Engineer: The site's most distinctive residue is an arginine, the first of three in a row on a helix. The target is a DUF465 domain-containing protein from Alphaproteobacteria, possibly just one domain of it: MLNRFLSLRRRHAALDAAVETEQARPAPDTLTLTRLKKEKLAVKEELITAARNRVRRKLRRSHLKYPLQGV

The starting binder is a nanobody, numbered sequentially along its chain: QVQLVESGGGLVQAGGSLRLSCAASGSSVRLDSMGWYRQAPGKQRDFLAVITDDGDTDYADSVKGRFTISRDNAKNTAYLQMNSLKVEDTAVYYCAAWDEDDPLKVYWGQGTQVTVSS

The predicted pose of the binder on its target:
């Protein structure tokens, strides 16, 4: 789970950087940009899910370390 | 709102060591992961290492055993210790940081040059 979260973050950041690099070229290739943006979108949905799972795991660790108080 | 500033780059002989720092600043800075990437001329930006706010790490195979990532959460600072440097490690090194609340928000530094001479 953590390795998947870290892997998805690596991939999303790499795609983000690749889009930025291609957009900064004097004559950007629109086919390349379209492909990169589609890949980035696909990773986005998986990353959101992995991020929610990471938050849930962090809350469980916090709950075990610091028991709930009232309410 | 988050600004990342890399430091510690420079010229070093092959076999040498460098320690890079990346300090994050900004109003209400809350970061999940911090990481390091590098980009050589004409190449894509390559992943090197990442560390989470609770200390879990991952590395690219090309730098395992030579590079070590660490962070000081109180200072919002990440470090990259680079040992046994090779000429092929020559690149601009970029810091990355991910927002704690928005998993899609990544911040980039402006980069620091590392040049390894034989």
């Amino acid at each position: 789970m953590l390795n998947r979260f870290l892997s998805l973050r690596r991939r999303h950041a790499a795609l983000d950087a690749a889009v930025e690099t291609e957009q900064a070229r004097p004559a950007p290739d629109t086919l390349t940009l379209t492909r990169l943006k589609k890949e980035k979108l696909a990773v986005k949905e998986e990353l959101i899910t992995a991020a929610r799972n990471r938050v849930r795991r962090k809350l469980r660790r916090s709950h075990l370390k610091y028991p709930l108080q009232g309410v | 709102q988050v600004q990342l500033v890399e430091s510690g780059g420079g010229l070093v002989q092959a076999g040498g060591s460098l320690r890079l720092s990346c300090a994050a600043s900004g109003s209400s800075v809350r970061l999940d992961s911090m990481g390091w990437y590098r980009q050589a001329p004409g190449k894509q930006r390559d992943f090197l290492a990442v560390i989470t706010d609770d200390g879990d790490t991952d590395y690219a195979d090309s730098v395992k055993g030579r590079f070590t990532i660490s962070r000081d959460n109180a200072k919002n600072t990440a470090y990259l210790q680079m040992n046994s440097l090779k000429v092929e490690d020559t690149a601009v090194y970029y810091c990355a940081a991910w927002d704690e609340d928005d998993p899609l928000k990544v911040y980039w530094g402006q980069g620091t040059q590392v040049t390894v001479s034989s």

Analyst: That arginine is the target's R9. Every structure and outcome here is computed, and none is measured. Each candidate is compared with the template, meaning the best design so far, and replacements are always in the binder.

Engineer: Is this binder improved by T52Y, in CDR2?

Analyst: T52 has no dependable contacts, because the starting design has no reliable pose. It appears not; predicted binding worsens. The candidate can't be placed with confidence either, so contacts offer no explanation.

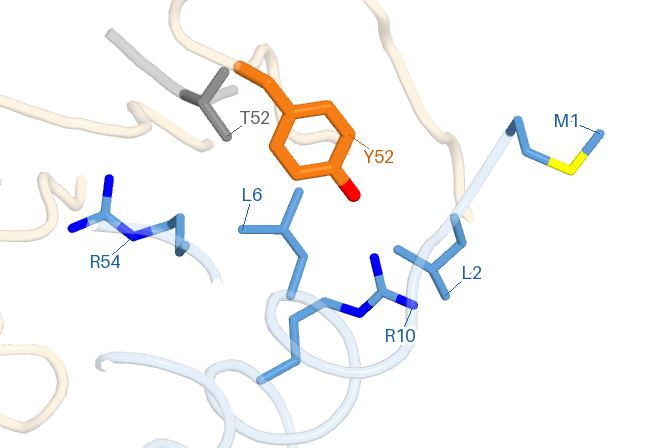
T52Y near target L2, L6, R10 and R54, with the old side chain gray, the new one orange and target residues blue. Dashes in these pictures mark polar contacts in a single prediction; some don't hold up in repeat predictions, and the text doesn't count them.

Engineer: Would ordering D32E, in CDR1, give me a better binder than I have now?

Analyst: D32 likewise has no known partners. Yes, a better binder is predicted, and it becomes the template. A credible pose emerges, with E32 resting against target F5 and forming salt bridges to target R9 and R54. Glutamate keeps the charge and adds a methylene, probably giving it the reach to link both arginines.

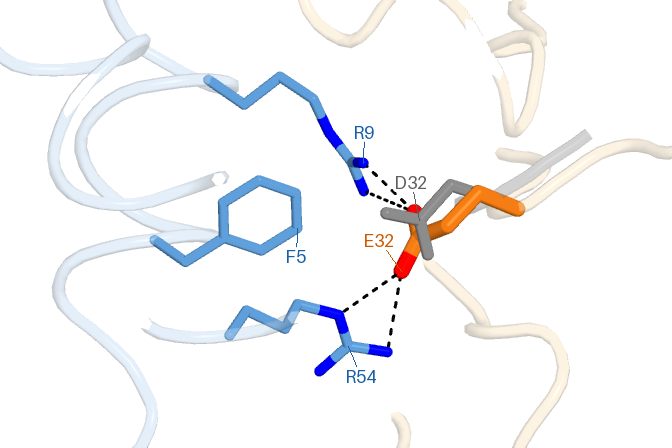
D32E with target F5, R9 and R54.

Engineer: How does S33D, next door, look for binding?

Analyst: S33 hydrogen-bonds to target R9. The outlook is poor; predicted binding deteriorates sharply. The pose becomes uncertain. An acid beside an arginine sounds attractive, but aspartate may be too bulky here, or repel the binder's neighboring E32.

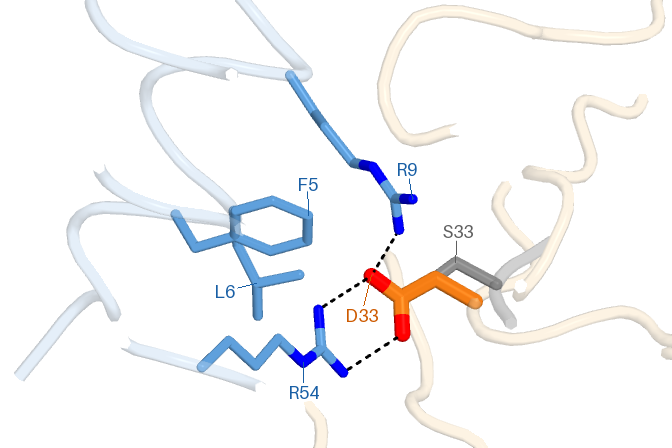
S33D with target F5, L6, R9 and R54.

Engineer: Is the template improved by L104I, in CDR3?

Analyst: L104 lies against target K44, L47 and I48. It appears so, by a large predicted margin, and this is the new template. I104 packs against target L47 and I48. Binder E32 gains a salt bridge to target K58, and the backbone of binder P103 hydrogen-bonds to target R9. Binder E32, D54 and P103 lose their contacts with target F5, R54 and A51, respectively. Isoleucine is just as hydrophobic but branches nearer the backbone, which may seat the loop better.

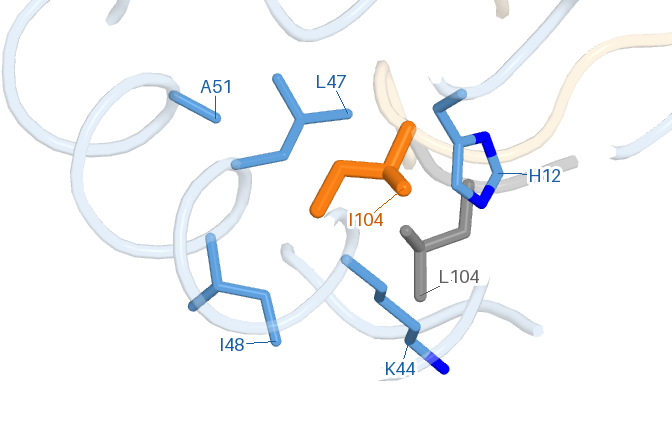
L104I with target K44, L47, I48 and A51.

Engineer: Would ordering P103I give me a better binder?

Analyst: P103 makes that backbone hydrogen bond to target R9. No, a far worse binder is expected, with no trustworthy pose. Isoleucine has a backbone carbonyl too, but proline's ring probably holds the loop in the shape that presents it.

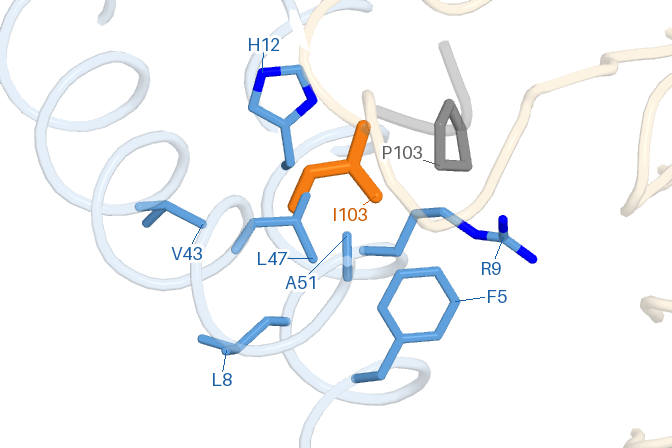
P103I laid onto the earlier design's pose, with target R9, H12, L47 and A51.

Engineer: How does T52S+I104F look?

Analyst: T52 only grazes target R54, while I104 sits on target L47 and I48. Poor; computed binding falls steeply, and the binder has no settled position. With both changed together, neither can be singled out.

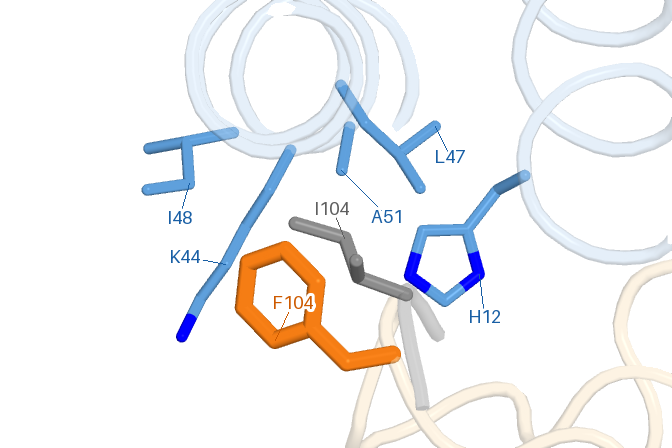
I104F from the paired candidate, with target K44, L47 and I48.

Engineer: Is the binder improved by I104F alone?

Analyst: This changes only the side chain on target L47 and I48. It appears not; predicted binding is much worse, again without a reliable pose. So phenylalanine is enough to do the damage. Its broad, rigid ring may fit this patch less well than a compact aliphatic group.

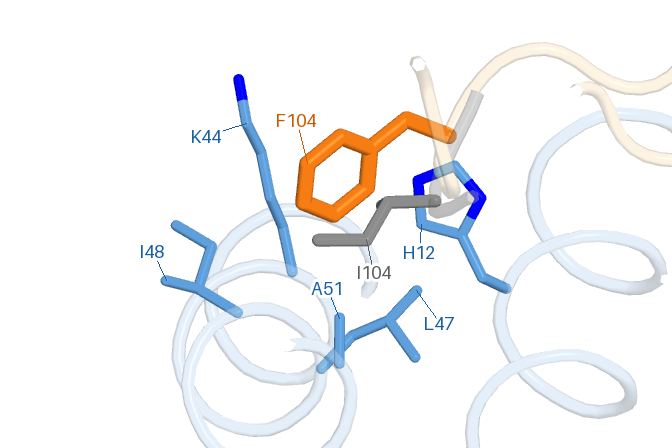
I104F with target H12, K44, L47 and I48.

Engineer: Would ordering D56M+W98F give me a better binder?

Analyst: D56, in CDR2, has no lasting target contact, and W98, in CDR3, lies against target R9. No, the prediction is a much worse binder. M56 finds no stable partner, F98 touches target R9 and A13, and the pose shifts. Binder E32 regains target F5 but loses K58, binder I104 leaves target L47, and binder V106 leaves target D16. The shift may explain the drop, though this pair can't show which replacement causes it.

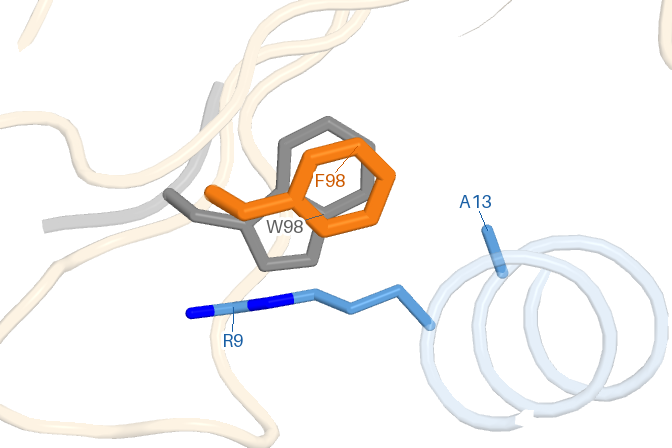
W98F from the paired candidate, with target R9 and A13.

Engineer: How does W98F look by itself?

Analyst: Only the tryptophan on target R9 changes. Poor; modelled binding deteriorates greatly. F98 touches target R9 and A13, and binder E32, D54 and P103 recover target F5, R54 and A51, respectively. But the E32 salt bridge to target K58 goes, as do the hydrogen bonds from binder P103 to target R9 and from binder Q39 to target T21. Tryptophan's larger, electron-rich ring probably supports the arginine better.

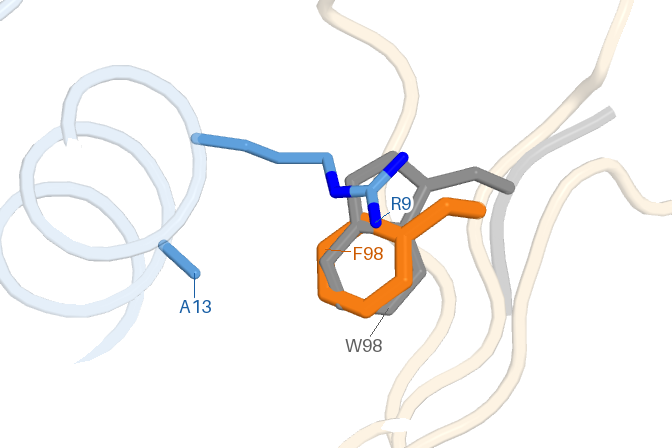
W98F with target R9 and A13.

Engineer: Is the template improved by S33A?

Analyst: S33 supplies a hydrogen bond to target R9. It appears not; predicted binding worsens severely, and no dependable pose remains. Alanine removes just the hydroxyl. Together with the aspartate result, that suggests the position needs a small, neutral hydrogen-bonding group.

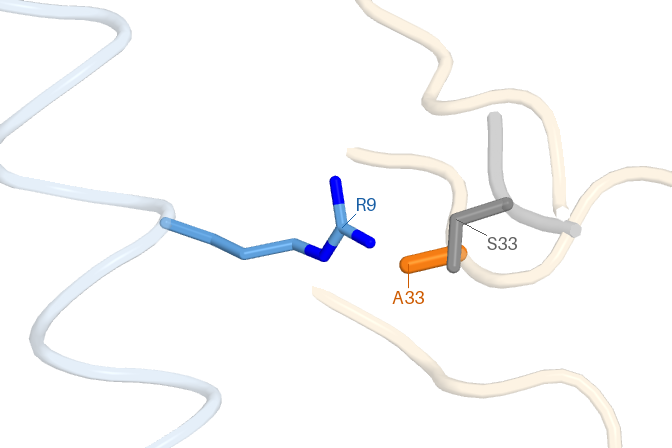
S33A with target R9.

Engineer: Would ordering D102R, in CDR3, give me a better binder?

Analyst: D102 makes no consistent contact with the target. No, a far worse binder is expected, and its placement is uncertain. Reversing the charge may be costly against a target so rich in arginine and lysine.

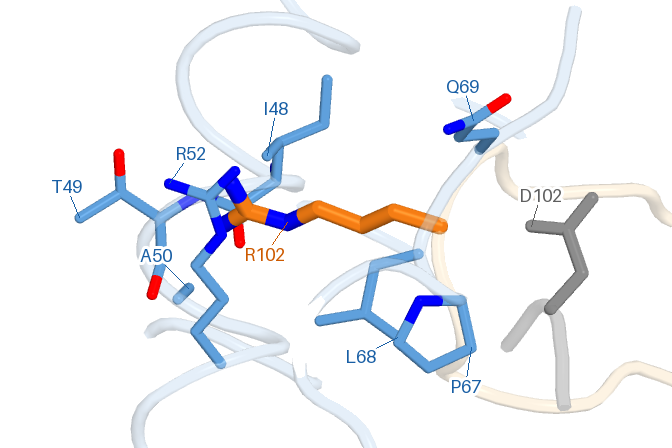
D102R laid onto the earlier design's pose, with target I48, T49, R52 and L68.

Engineer: How does D102T look?

Analyst: It replaces the same unpartnered aspartate. Poor; predicted binding deteriorates, though less than with arginine. T102 has no steady partner either, so contacts don't explain it. Both results would fit a role for the negative charge, either in long-range attraction or in shaping the loop.

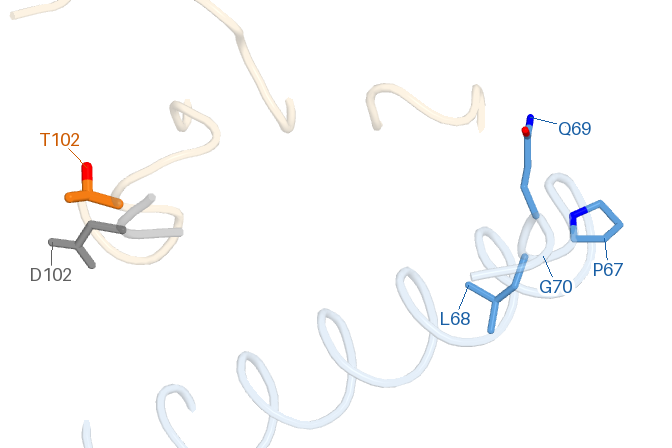
D102T with target P67, L68, Q69 and G70.

Engineer: Is the binder improved by D56M+I104F?

Analyst: D56 has no regular partner, and I104 rests on target L47 and I48. It appears not; computed binding is far worse. M56 reaches target L2, F104 covers target K44, L47 and I48, and binder D54 pairs with target R54. However, binder E32, Q39 and P103 lose their polar links to target K58, T21 and R9, respectively. The ring can lie on the patch, then, but perhaps only by disturbing the fit elsewhere.

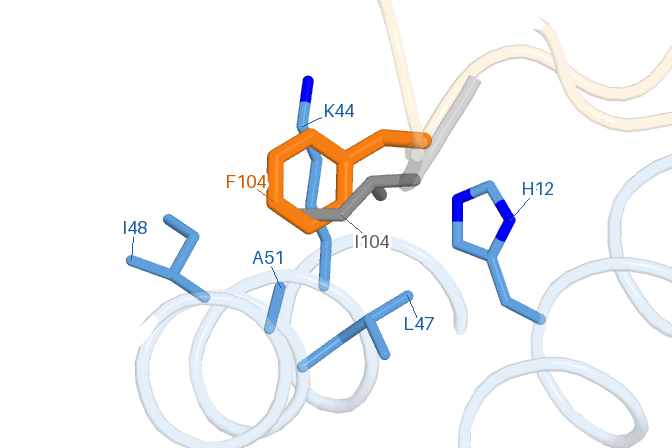
I104F from the candidate with D56M, beside target K44, L47 and I48.

Engineer: Would ordering W98F+I104F give me a better binder?

Analyst: W98 contacts target R9, and I104 contacts target L47 and I48. No, a much worse one is predicted, with no convincing pose. Each replacement is unfavorable alone, and neither seems to compensate for the other.

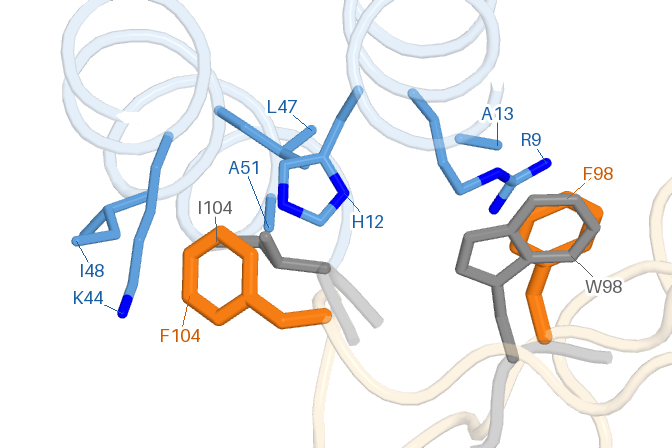
W98F+I104F with target R9, A13, L47 and I48.

Engineer: How does V106Q, in CDR3, look?

Analyst: V106 nestles against target A13 and D16. Poor; expected binding drops a long way, and the pose is no longer reliable. Alanine leaves a shallow, nonpolar surface on the helix, which likely suits short valine better than long, polar glutamine.

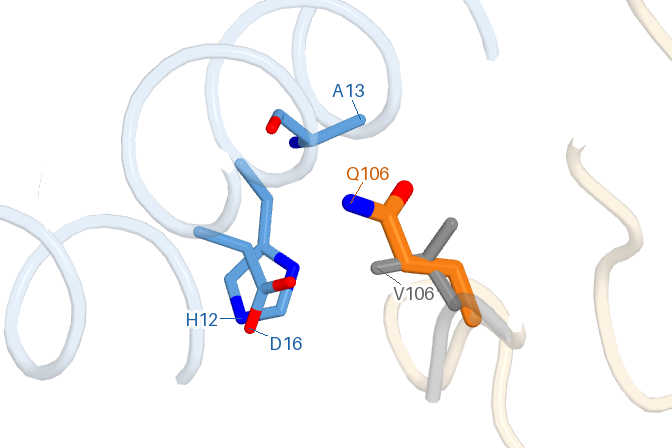
V106Q laid onto the earlier design's pose, with target H12, A13 and D16.

Engineer: Is the template improved by T52S+W98F?

Analyst: T52 brushes target R54, and W98 lies on target R9. It appears not; predicted binding worsens greatly, and the binder can't be placed with confidence. W98F alone could account for that, so the effect of serine stays unknown.

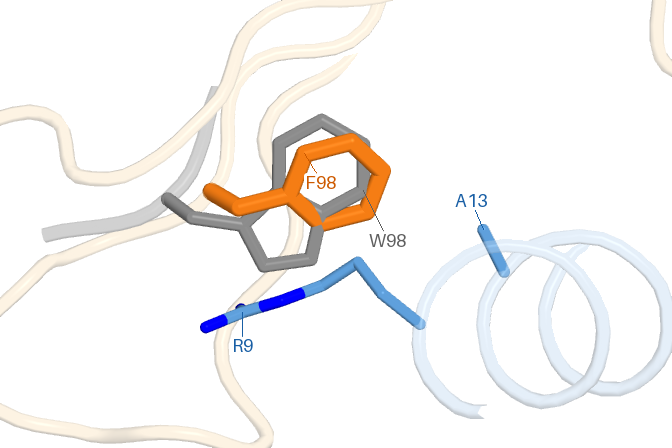
W98F from the candidate with T52S, beside target R9 and A13.

Engineer: Would ordering D56M+D99T give me a better binder?

Analyst: Neither D56 nor D99, in CDR3, holds a steady target contact. Yes, a better binder is predicted, and it becomes the template. M56 just skims target R54, and T99 has no stable partner. Binder D54 gains a salt bridge to target R54, while binder E32 loses its bridge to target K58. That exchange also appears in poorer candidates, so it doesn't explain the gain. Removing these acids may ease repulsion within the binder's loops, but neither replacement appears alone, so neither gets the credit.

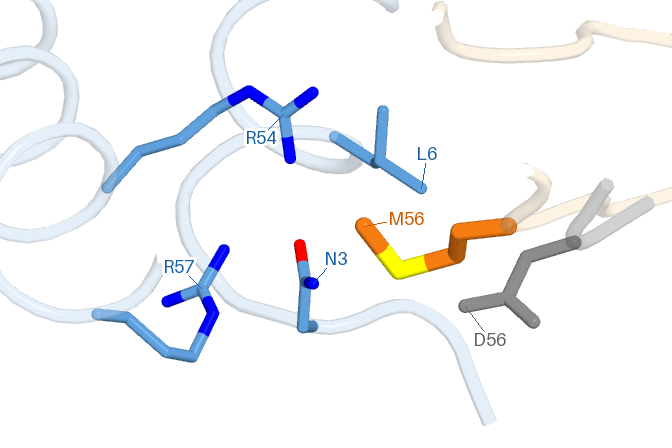
D56M with target N3, L6, R54 and R57.

Engineer: Which design is best overall?

Analyst: That last template, carrying D32E+L104I+D56M+D99T. It is predicted to bind far better than the start, and its modelled interface is confident: QVQLVESGGGLVQAGGSLRLSCAASGSSVRLESMGWYRQAPGKQRDFLAVITDDGMTDYADSVKGRFTISRDNAKNTAYLQMNSLKVEDTAVYYCAAWTEDDPIKVYWGQGTQVTVSS

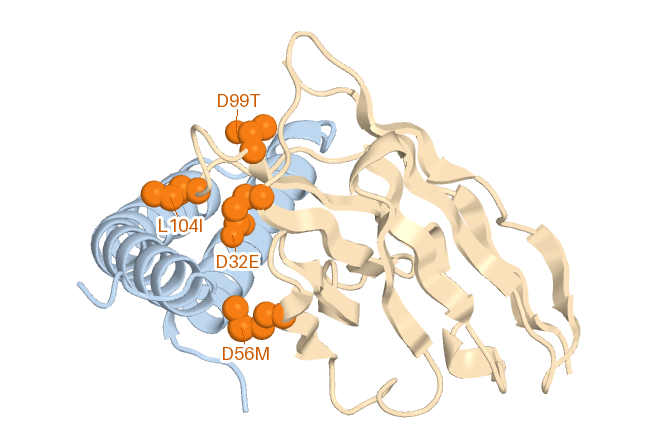
The final complex, with the target pale blue, the binder pale orange and side chains that differ from the start as orange spheres.

Engineer: What does this target want from a binder?

Analyst: The predictions favor surrounding target R9 with a long acid at binder position 32, a small hydroxyl at 33, tryptophan at 98 and the backbone of proline at 103. They favor compact hydrophobic side chains nearby, with isoleucine at 104 against target K44, L47 and I48, and valine at 106 against target A13 and D16. In CDR2, binder D53 pairs with target R54 and K58, and binder D54 with target R54 and R61, while binder V50 and T52 pack against target L6 and R54.

The modelled framework also takes part, though no candidate varies it. Binder Y37 and W108 cover target A13, W108 hydrogen-bonds to target D16, binder F47 lies on target R10, and binder R45 pairs with target E20.

The predictions argue against phenylalanine at binder position 98 or 104, aspartate or alanine at 33, isoleucine at 103, glutamine at 106 and, less certainly, tyrosine at 52. They also favor keeping the aspartate at 102, although replacing those at 56 and 99 together helps, so acids seem to suit this basic target only in particular places.